Mutating a nanobody against an ArsR family transcriptional regulator

The starting design is a 116-residue nanobody (VHH), modelled with its three CDR loops and part of its framework against a surface of helices and strands on an ArsR family transcriptional regulator.

Target sequence: METFPTPTGDEVLQMLAALGNPHRMRIVAALSEGRNYVSRLAREIGMSRPLLHMHLQRLEAAGLVTGTLELSEGGKAMKYFEVTPFVLHLTPETVADAARTLTDQDESKNETASTTKGAK

Starting nanobody: EVQLVESGGGQVETGGSLRLSCQASGSTSTLVDQAWFRQRPGKEREFVATISVFLGTTTYGSSVKGRFTISRDNAKSTVYLQMNSLKPEDTAVYYCYAGTYDGDSWGQGTQVTVSS

Computed backbone of the complex, before any changes:
Amino acid sequence: METFPTPTGDEVLQMLAALGNPHRMRIVAALSEGRNYVSRLAREIGMSRPLLHMHLQRLEAAGLVTGTLELSEGGKAMKYFEVTPFVLHLTPETVADAARTLTDQDESKNETASTTKGAK
Amino acid sequence: EVQLVESGGGQVETGGSLRLSCQASGSTSTLVDQAWFRQRPGKEREFVATISVFLGTTTYGSSVKGRFTISRDNAKSTVYLQMNSLKPEDTAVYYCYAGTYDGDSWGQGTQVTVSS
């Protein structure tokens, strides 16, 4: 019986950036029904394989899906993806709490050019 | 249209080490991942290790985890398999694999023989 730890501001930002696209939301929804391999997933959601790979890479970089390479019956290599379990509770309070832990972007000259300080 | 050439196989004693390499050529901009599989005598081909091209994320088969290390030289589109603490059970033909946006490519295989 495990609960998910509260994500850091950087993790919240990564997850929101990855999920902020209708294709990626649909991909997550499809994979929540069970893991799937890329060519079948592409057919089921009506997406080209190059575009699907691009979206899966973004989801994987954010830690929302995990890819594994397996041999199928018949000896073909299949790239499977599955959802990496996550929970994100979003309220003004949790966003404010997460913002307090934002890091590297302040030092890397983030194009927003602002450092979020504790506010009201 | 990715072509794969493996090298580095050979014979080694139990406990020894070998390093395999596999160079990809052709449409290498389409690569998604590169991997190693092996086929042991009398067995079906099995997964050994993979590395994703974009993220560099690695995954290993349970029988080799902790002993084998996959790595990639991005500039050369070349993947390596460092095999340490080799056992007779690691004797196999090792195949390089590349997954692309449009399909898969396999190398011709390189023999690794681990003697006792």
């Amino acid at each position: 019986m495990e609960t998910f730890p509260t994500p850091t501001g950087d993790e919240v930002l990564q997850m929101l950036a990855a999920l902020g696209n209708p294709h990626r939301m649909r991909i997550v929804a499809a994979l929540s029904e069970g893991r799937n391999y890329v060519s079948r997933l592409a057919r089921e959601i009506g997406m080209s394989r190059p575009l699907l790979h691009m979206h899966l890479q973004r989801l994987e970089a954010a830690g929302l899906v995990t890819g594994t390479l397996e041999l199928s019956e018949g000896g073909k290599a299949m790239k499977y993806f599955e959802v990496t379990p996550f929970v994100l509770h979003l309220t003004p309070e949790t966003v404010a709490d997460a913002a307090r832990t934002l890091t590297d972007q302040d030092e890397s000259k983030n194009e927003t050019a602002s450092t979020t300080k504790g506010a009201k | 249209e990715v072509q794969l050439v493996e090298s580095g196989g050979g014979q080694v004693e139990t406990g020894g080490s070998l390093r395999l390499s596999c160079q990809a050529s052709g449409s290498t901009s389409t690569l998604v991942d590169q991997a190693w599989f092996r086929q042991r005598p009398g067995k079906e081909r099995e997964f050994v290790a993979t590395i994703s091209v974009f993220l560099g994320t690695t995954t290993y088969g349970s029988s080799v985890k902790g002993r084998f290390t996959i790595s990639r030289d991005n500039a050369k589109s070349t993947v390596y398999l460092q095999m340490n603490s080799l056992k007779p059970e690691d004797t196999a033909v090792y195949y390089c694999y590349a997954g692309t946006y449009d399909g898969d490519s396999w190398g011709q295989g390189t023999q690794v023989t681990v003697s006792s």

Numbering is sequential along each chain, not an antibody scheme. On the target's helices, binder Tyr101 rests against Pro50 and His53, binder Val32 against His53, binder Phe54 against Gln57, and binder Leu55 against Glu60 and Ala61. On the strands, binder Phe37, Arg45, Thr50, Tyr97 and Trp106 cover a nonpolar patch made of target Leu69, Leu71 and Ala77. Binder Asp33 forms a salt bridge with target Lys79.

Every structure and effect described here comes from computational prediction, not from measurement. All mutations are in the nanobody, and each variant is built from and compared with the incumbent, the best design so far.

1. Alanine 35 to valine in CDR1, with aspartate 104 to glutamate in CDR3, comes out far behind in the prediction. Originally, Ala35 only grazes target Leu69, and Asp104 only grazes target Ala77. The variant cannot be placed reliably on the target. There may be little room for a larger side chain at one of these sites, but the two effects cannot be separated. The starting design stays.

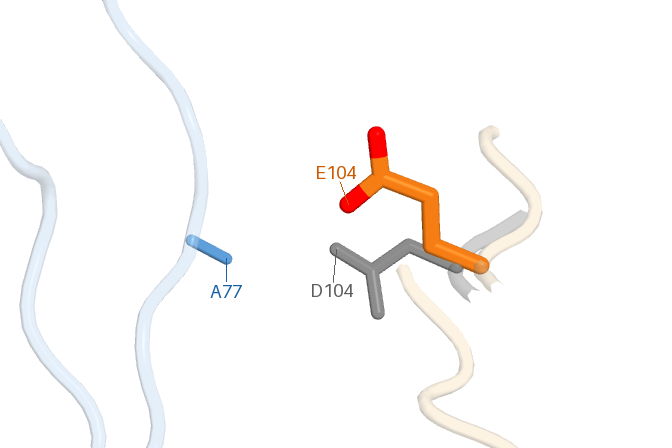
Aspartate 104 to glutamate near target Ala77, with the variant laid onto the earlier pose, the old side chain gray, the new one orange and the target blue. In every panel, a dashed line is a polar contact in that particular model; the text counts only contacts that most of the models share.

2. Serine 52 to asparagine in CDR2, with glycine 99 to leucine in CDR3, is predicted to strengthen binding greatly. Neither original residue has a consistent contact. Now the Asn52 amide is placed to hydrogen bond with target Glu60, and Leu99 lies against target Lys79, whose long hydrocarbon stem can suit a nonpolar neighbor. Either or both could explain the gain, and both are carried forward in the new incumbent.

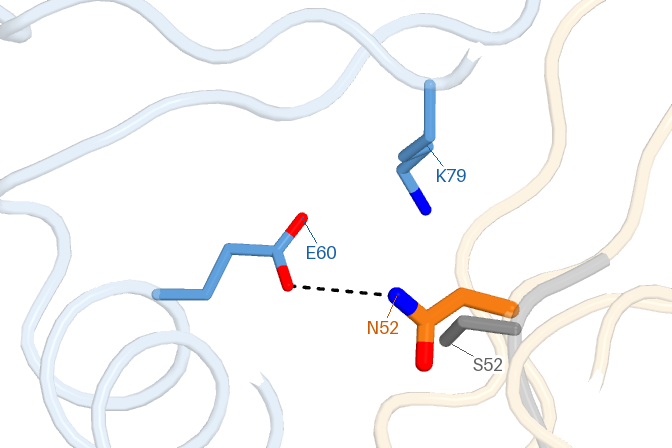
Serine 52 to asparagine, with target Glu60 and Lys79.

3. With asparagine 52 to histidine and tyrosine 97 to serine, the variant comes out behind in the prediction. His52 leans on target Gln57, replacing the hydrogen bond to target Glu60. Where Tyr97 covers target Leu69 and Ala77, the small serine just brushes Ala77. Binder Asp33 gains packing with target Lys79, and binder Asp104 meets target Lys76 and hydrogen bonds to the backbone of Ala77, but these additions apparently do not make up for the losses.

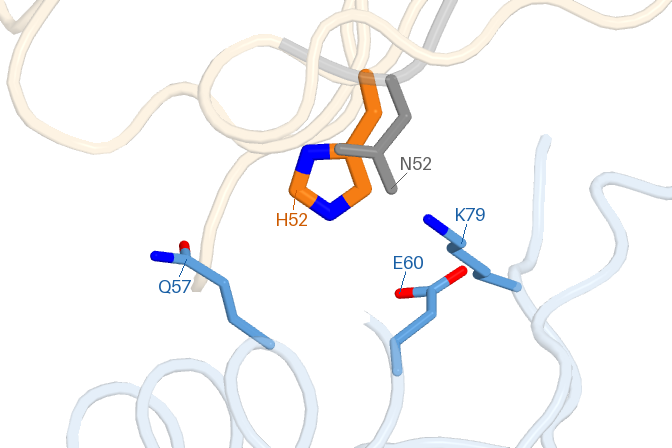
Asparagine 52 to histidine, with target Gln57, Glu60 and Lys79.

4. Leucine 55 to alanine in CDR2, plus tyrosine 101 to lysine in CDR3, is predicted to weaken binding sharply. Leu55 sits against target Glu60 and Ala61, whereas alanine scarcely reaches Ala61. Lys101 trades the ring's packing against target Pro50 and His53 for glancing contacts with those residues, Arg49 and Gln57. Lost nonpolar contact is a likely cause, though each site's share is unknown.

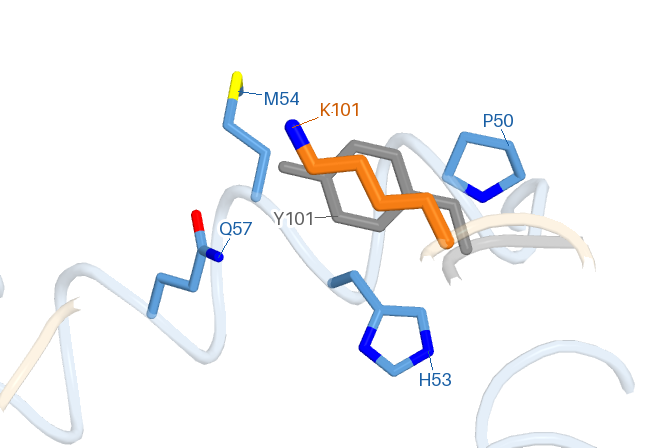
Tyrosine 101 to lysine, with target Pro50, His53, Met54 and Gln57.

5. Tyrosine 101 to leucine, on its own, is predicted to diminish binding. Leucine still meets target Pro50 and His53, so the contact partners alone do not explain the drop. A flat aromatic face may fit against the proline and histidine rings better than a branched aliphatic group does.

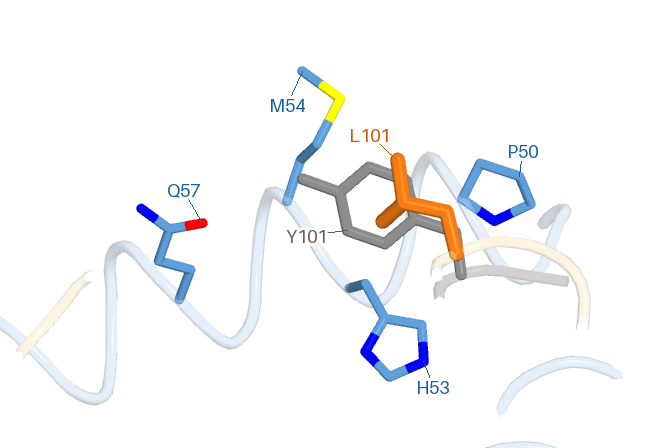
Tyrosine 101 to leucine, beside target Pro50, His53, Met54 and Gln57.

6. Changing aspartate 33 to alanine in CDR1 and leucine 55 to arginine puts the variant far behind in the prediction. No dependable bound arrangement emerges, so any explanation rests on the old contacts. Alanine cannot keep the salt bridge to target Lys79, and arginine puts a long, charged chain where leucine fits against target Glu60 and Ala61. Either could be responsible.

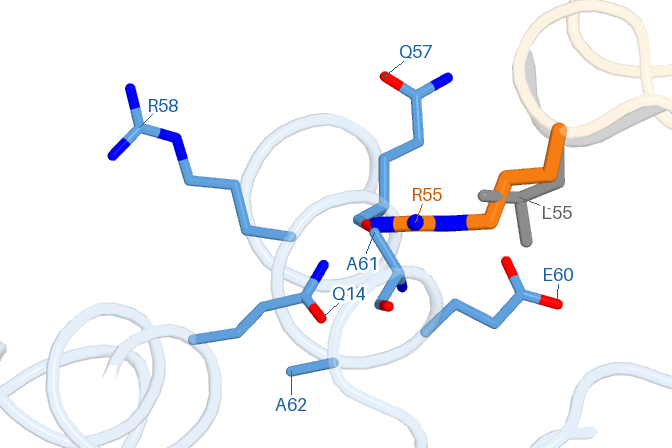
Leucine 55 to arginine, with the variant laid onto the earlier pose, among target Gln14, Gln57, Arg58, Glu60, Ala61 and Ala62.

7. Aspartate 33 to tyrosine, combined with leucine 55 to glutamate, is predicted to weaken binding severely. The nanobody's position on the target is again uncertain. Tyrosine removes the negative charge that pairs with target Lys79, while glutamate would bring a negative charge close to target Glu60. Both look unfavorable, but this pair cannot show which matters more.

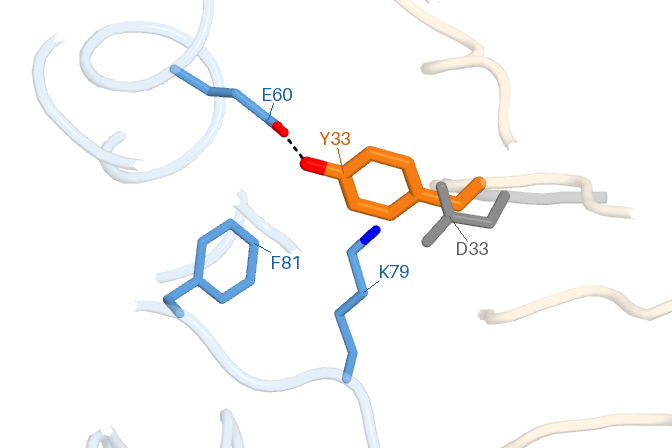
Aspartate 33 to tyrosine, with target Glu60, Lys79 and Phe81.

8. The variant carrying leucine 55 to tryptophan and tyrosine 101 to leucine comes out far behind in the prediction. It has no trustworthy pose. Leu101 alone, in variant 5, costs less and keeps its contacts, so the extra damage points to Trp55, at least in this combination. The indole may be too bulky for leucine's place against target Glu60 and Ala61.

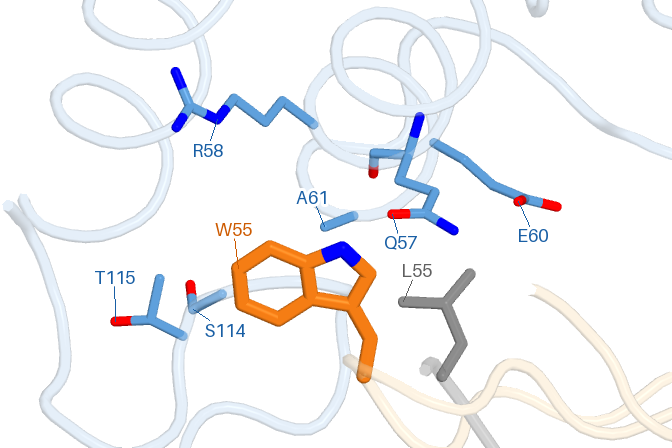
Leucine 55 to tryptophan, with target residues including Gln57, Arg58, Glu60 and Ala61.

9. By itself, aspartate 33 to tyrosine is predicted to diminish binding greatly. The salt bridge to target Lys79 is no longer possible, and the complex cannot be modelled with confidence. Lost charge pairing, added bulk or both may be the reason. This mutation is enough to give a loss like that of variant 7, which therefore says little about Glu55.

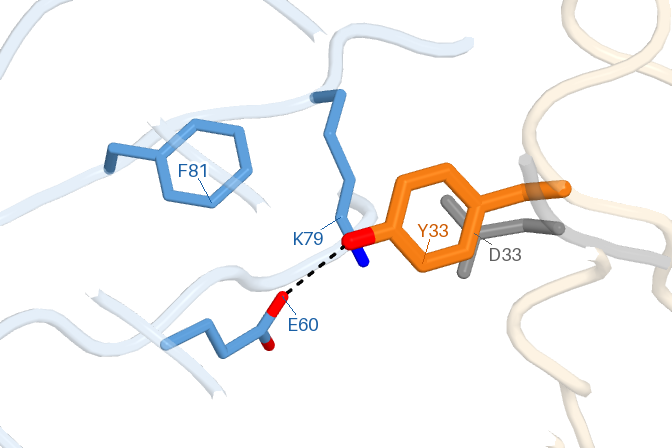
Aspartate 33 to tyrosine, beside target Glu60, Lys79 and Phe81.

10. Aspartate 102 to tyrosine, in CDR3, is predicted to boost binding. Asp102 only skims target Arg49 and Pro50, whereas Tyr102 settles against Pro50 and makes a backbone hydrogen bond with Arg49. Its neighbor, binder Tyr101, also gains contact with target Met54. The ring probably offers proline a better surface than a carboxylate does, and may help seat the loop. This variant becomes the incumbent, carrying Asn52, Leu99 and Tyr102.

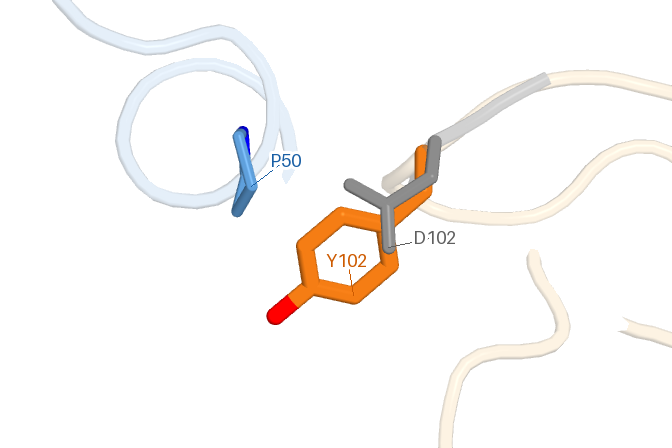
Aspartate 102 to tyrosine, with target Pro50.

11. Together, leucine 55 to proline and tyrosine 101 to phenylalanine come out far behind in the prediction. In the incumbent, Tyr101 touches target Pro50, His53, Met54 and Gln57, and hydrogen bonds to Gln57. Phenylalanine, lacking the hydroxyl, keeps only Pro50 and His53. Pro55 loses target Glu60, hardly reaches Ala61 and may also distort CDR2. Both sites lose contact, so neither takes the blame alone.

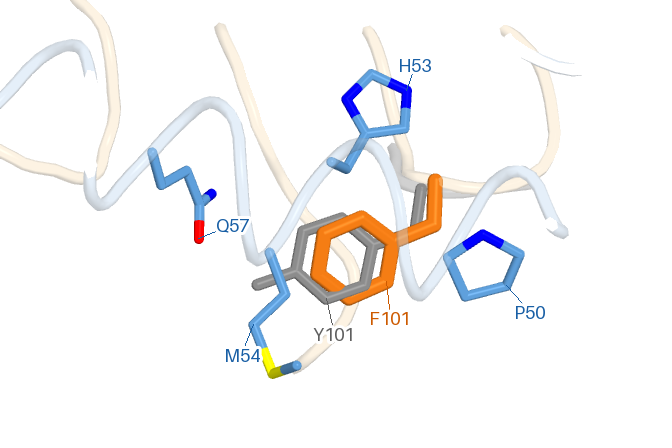
Tyrosine 101 to phenylalanine, with target Pro50, His53, Met54 and Gln57.

12. Mutating tyrosine 102 to arginine is predicted to weaken binding by a wide margin. The backbone hydrogen bond with target Arg49 disappears, contact with target Pro50 becomes marginal, and binder Val32 comes away from target His53. A positive charge near Arg49 may be repelled, with a disturbance that extends to CDR1.

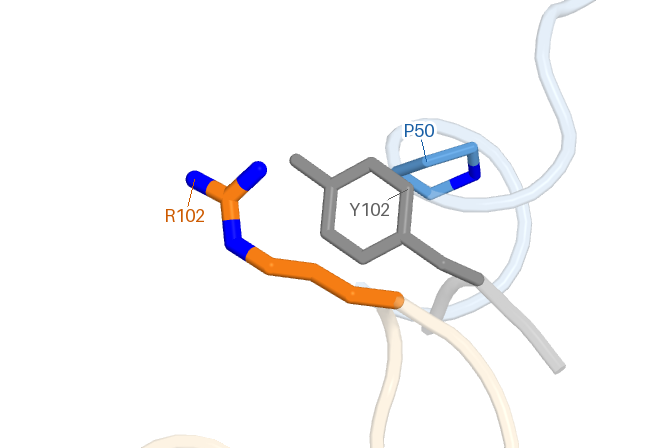
Tyrosine 102 to arginine, with target Pro50.

13. Threonine 50 to tryptophan, in CDR2, comes out behind in the prediction. Thr50 has only a light touch on target Leu69 in the incumbent, while tryptophan spreads over target Gly67, Thr68 and Leu69. The added contacts do not explain the result, although fitting in so large a ring could strain the surrounding interface.

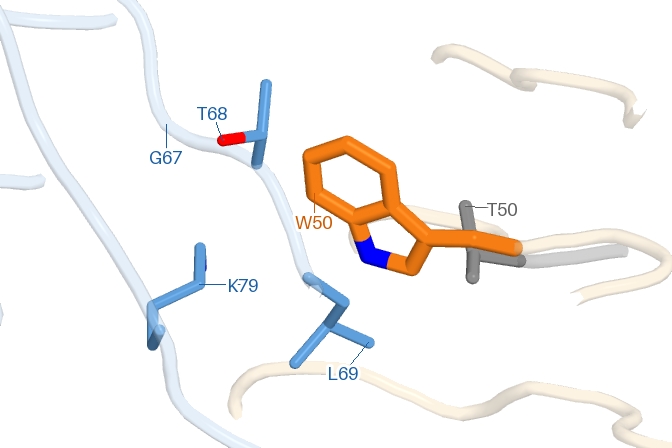
Threonine 50 to tryptophan, with target Gly67, Thr68, Leu69 and Lys79.

14. Pairing leucine 55 to lysine with tyrosine 101 to arginine is predicted to diminish binding sharply. Lys55 stays against target Glu60, with no salt bridge seen, and loses Ala61. Arg101 keeps target Pro50, His53 and Met54 but gives up both the packing and the hydrogen bond with Gln57. Flexible, charged chains seem to be poor substitutes here, though their separate effects are unresolved.

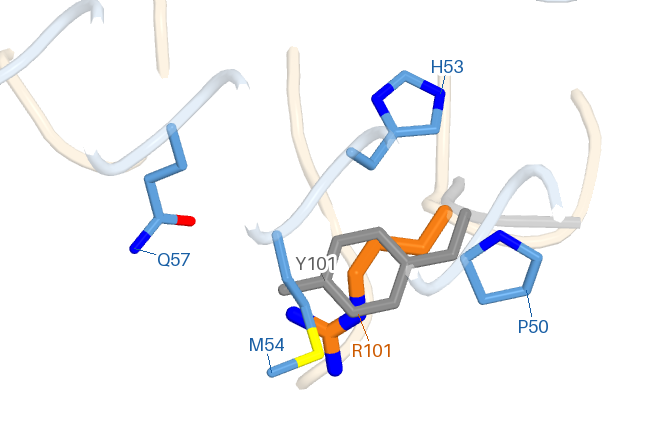
Tyrosine 101 to arginine, with target Pro50, His53, Met54 and Gln57.

15. Leucine 99 to isoleucine leaves the variant far behind in the prediction. Both isomers lie against target Lys79, and binder Asp33 even gains packing with that lysine, so the contacts do not account for the loss. Isoleucine branches closer to the backbone, which might alter the shape of CDR3.

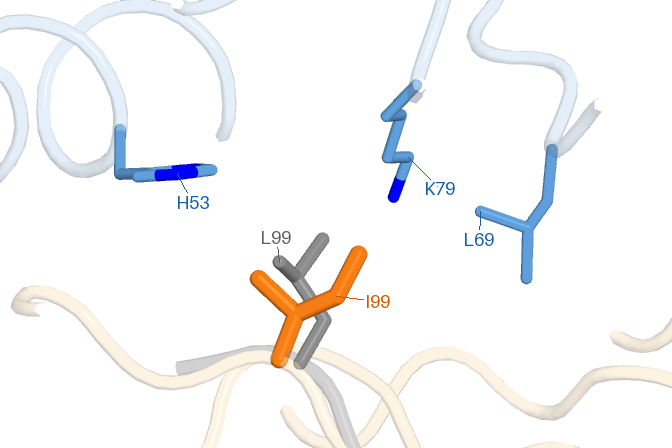
Leucine 99 to isoleucine, with target His53, Leu69 and Lys79.

16. Leucine 31 to tryptophan in CDR1, with leucine 55 to methionine, comes out about level in the prediction. Either residue at position 31 merely grazes target Gln57, and methionine preserves leucine's contacts with target Glu60 and Ala61. This suggests a tolerant edge position and a conservative nonpolar swap, although opposing effects could cancel. Neither mutation is kept.

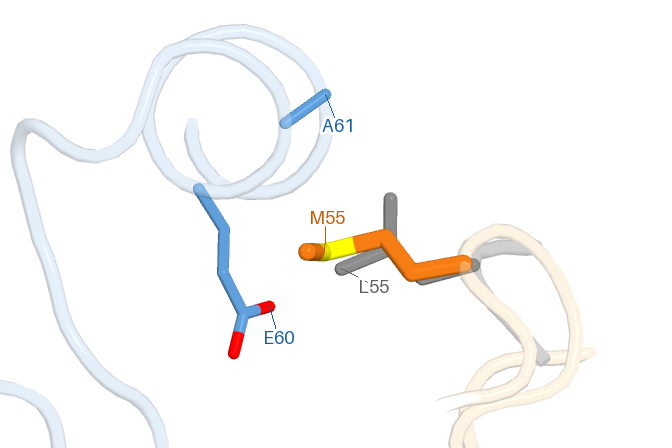
Leucine 55 to methionine, with target Glu60 and Ala61.

The best design overall is variant 10, which combines serine 52 to asparagine, glycine 99 to leucine and aspartate 102 to tyrosine. It comes out far ahead of the start in the prediction, and its interface is modelled with confidence. The hydrogen bond from binder Asn52 to target Glu60 is not among its main contacts, so the value of that mutation remains uncertain.

Final nanobody: EVQLVESGGGQVETGGSLRLSCQASGSTSTLVDQAWFRQRPGKEREFVATINVFLGTTTYGSSVKGRFTISRDNAKSTVYLQMNSLKPEDTAVYYCYALTYYGDSWGQGTQVTVSS

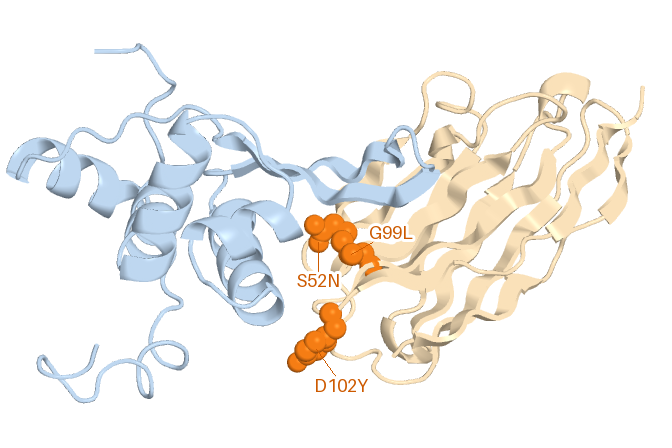
The whole final complex, with the target pale blue, the binder pale orange and the side chains that differ from the start as orange spheres.

On this target's helices, the predictions favor aromatic and medium-sized nonpolar side chains. Binder Tyr101 spans target Pro50, His53, Met54 and Gln57, with a hydrogen bond to Gln57, and binder Tyr102 adds a ring against Pro50. Binder Val32 and Phe54 extend that surface, while leucine, or perhaps methionine, at binder position 55 fits against target Glu60 and Ala61.

On the strands, the predictions favor giving target Lys79 both an acidic partner, binder Asp33, and a nonpolar neighbor, binder Leu99. Binder Phe37, Arg45, Tyr97 and Trp106 cover the patch around target Leu69 and Leu71 with large side chains, although none is tested alone.

In the binder, the predictions argue against tyrosine at 33, tryptophan at 50, isoleucine at 99, leucine at 101 and arginine at 102. Less directly, paired mutations discourage positive charge at 101 and tiny, charged, rigid or very bulky residues at 55. The favored design keeps the salt bridge and matches side-chain shape closely, since extra contact or similar chemistry alone does not ensure stronger predicted binding.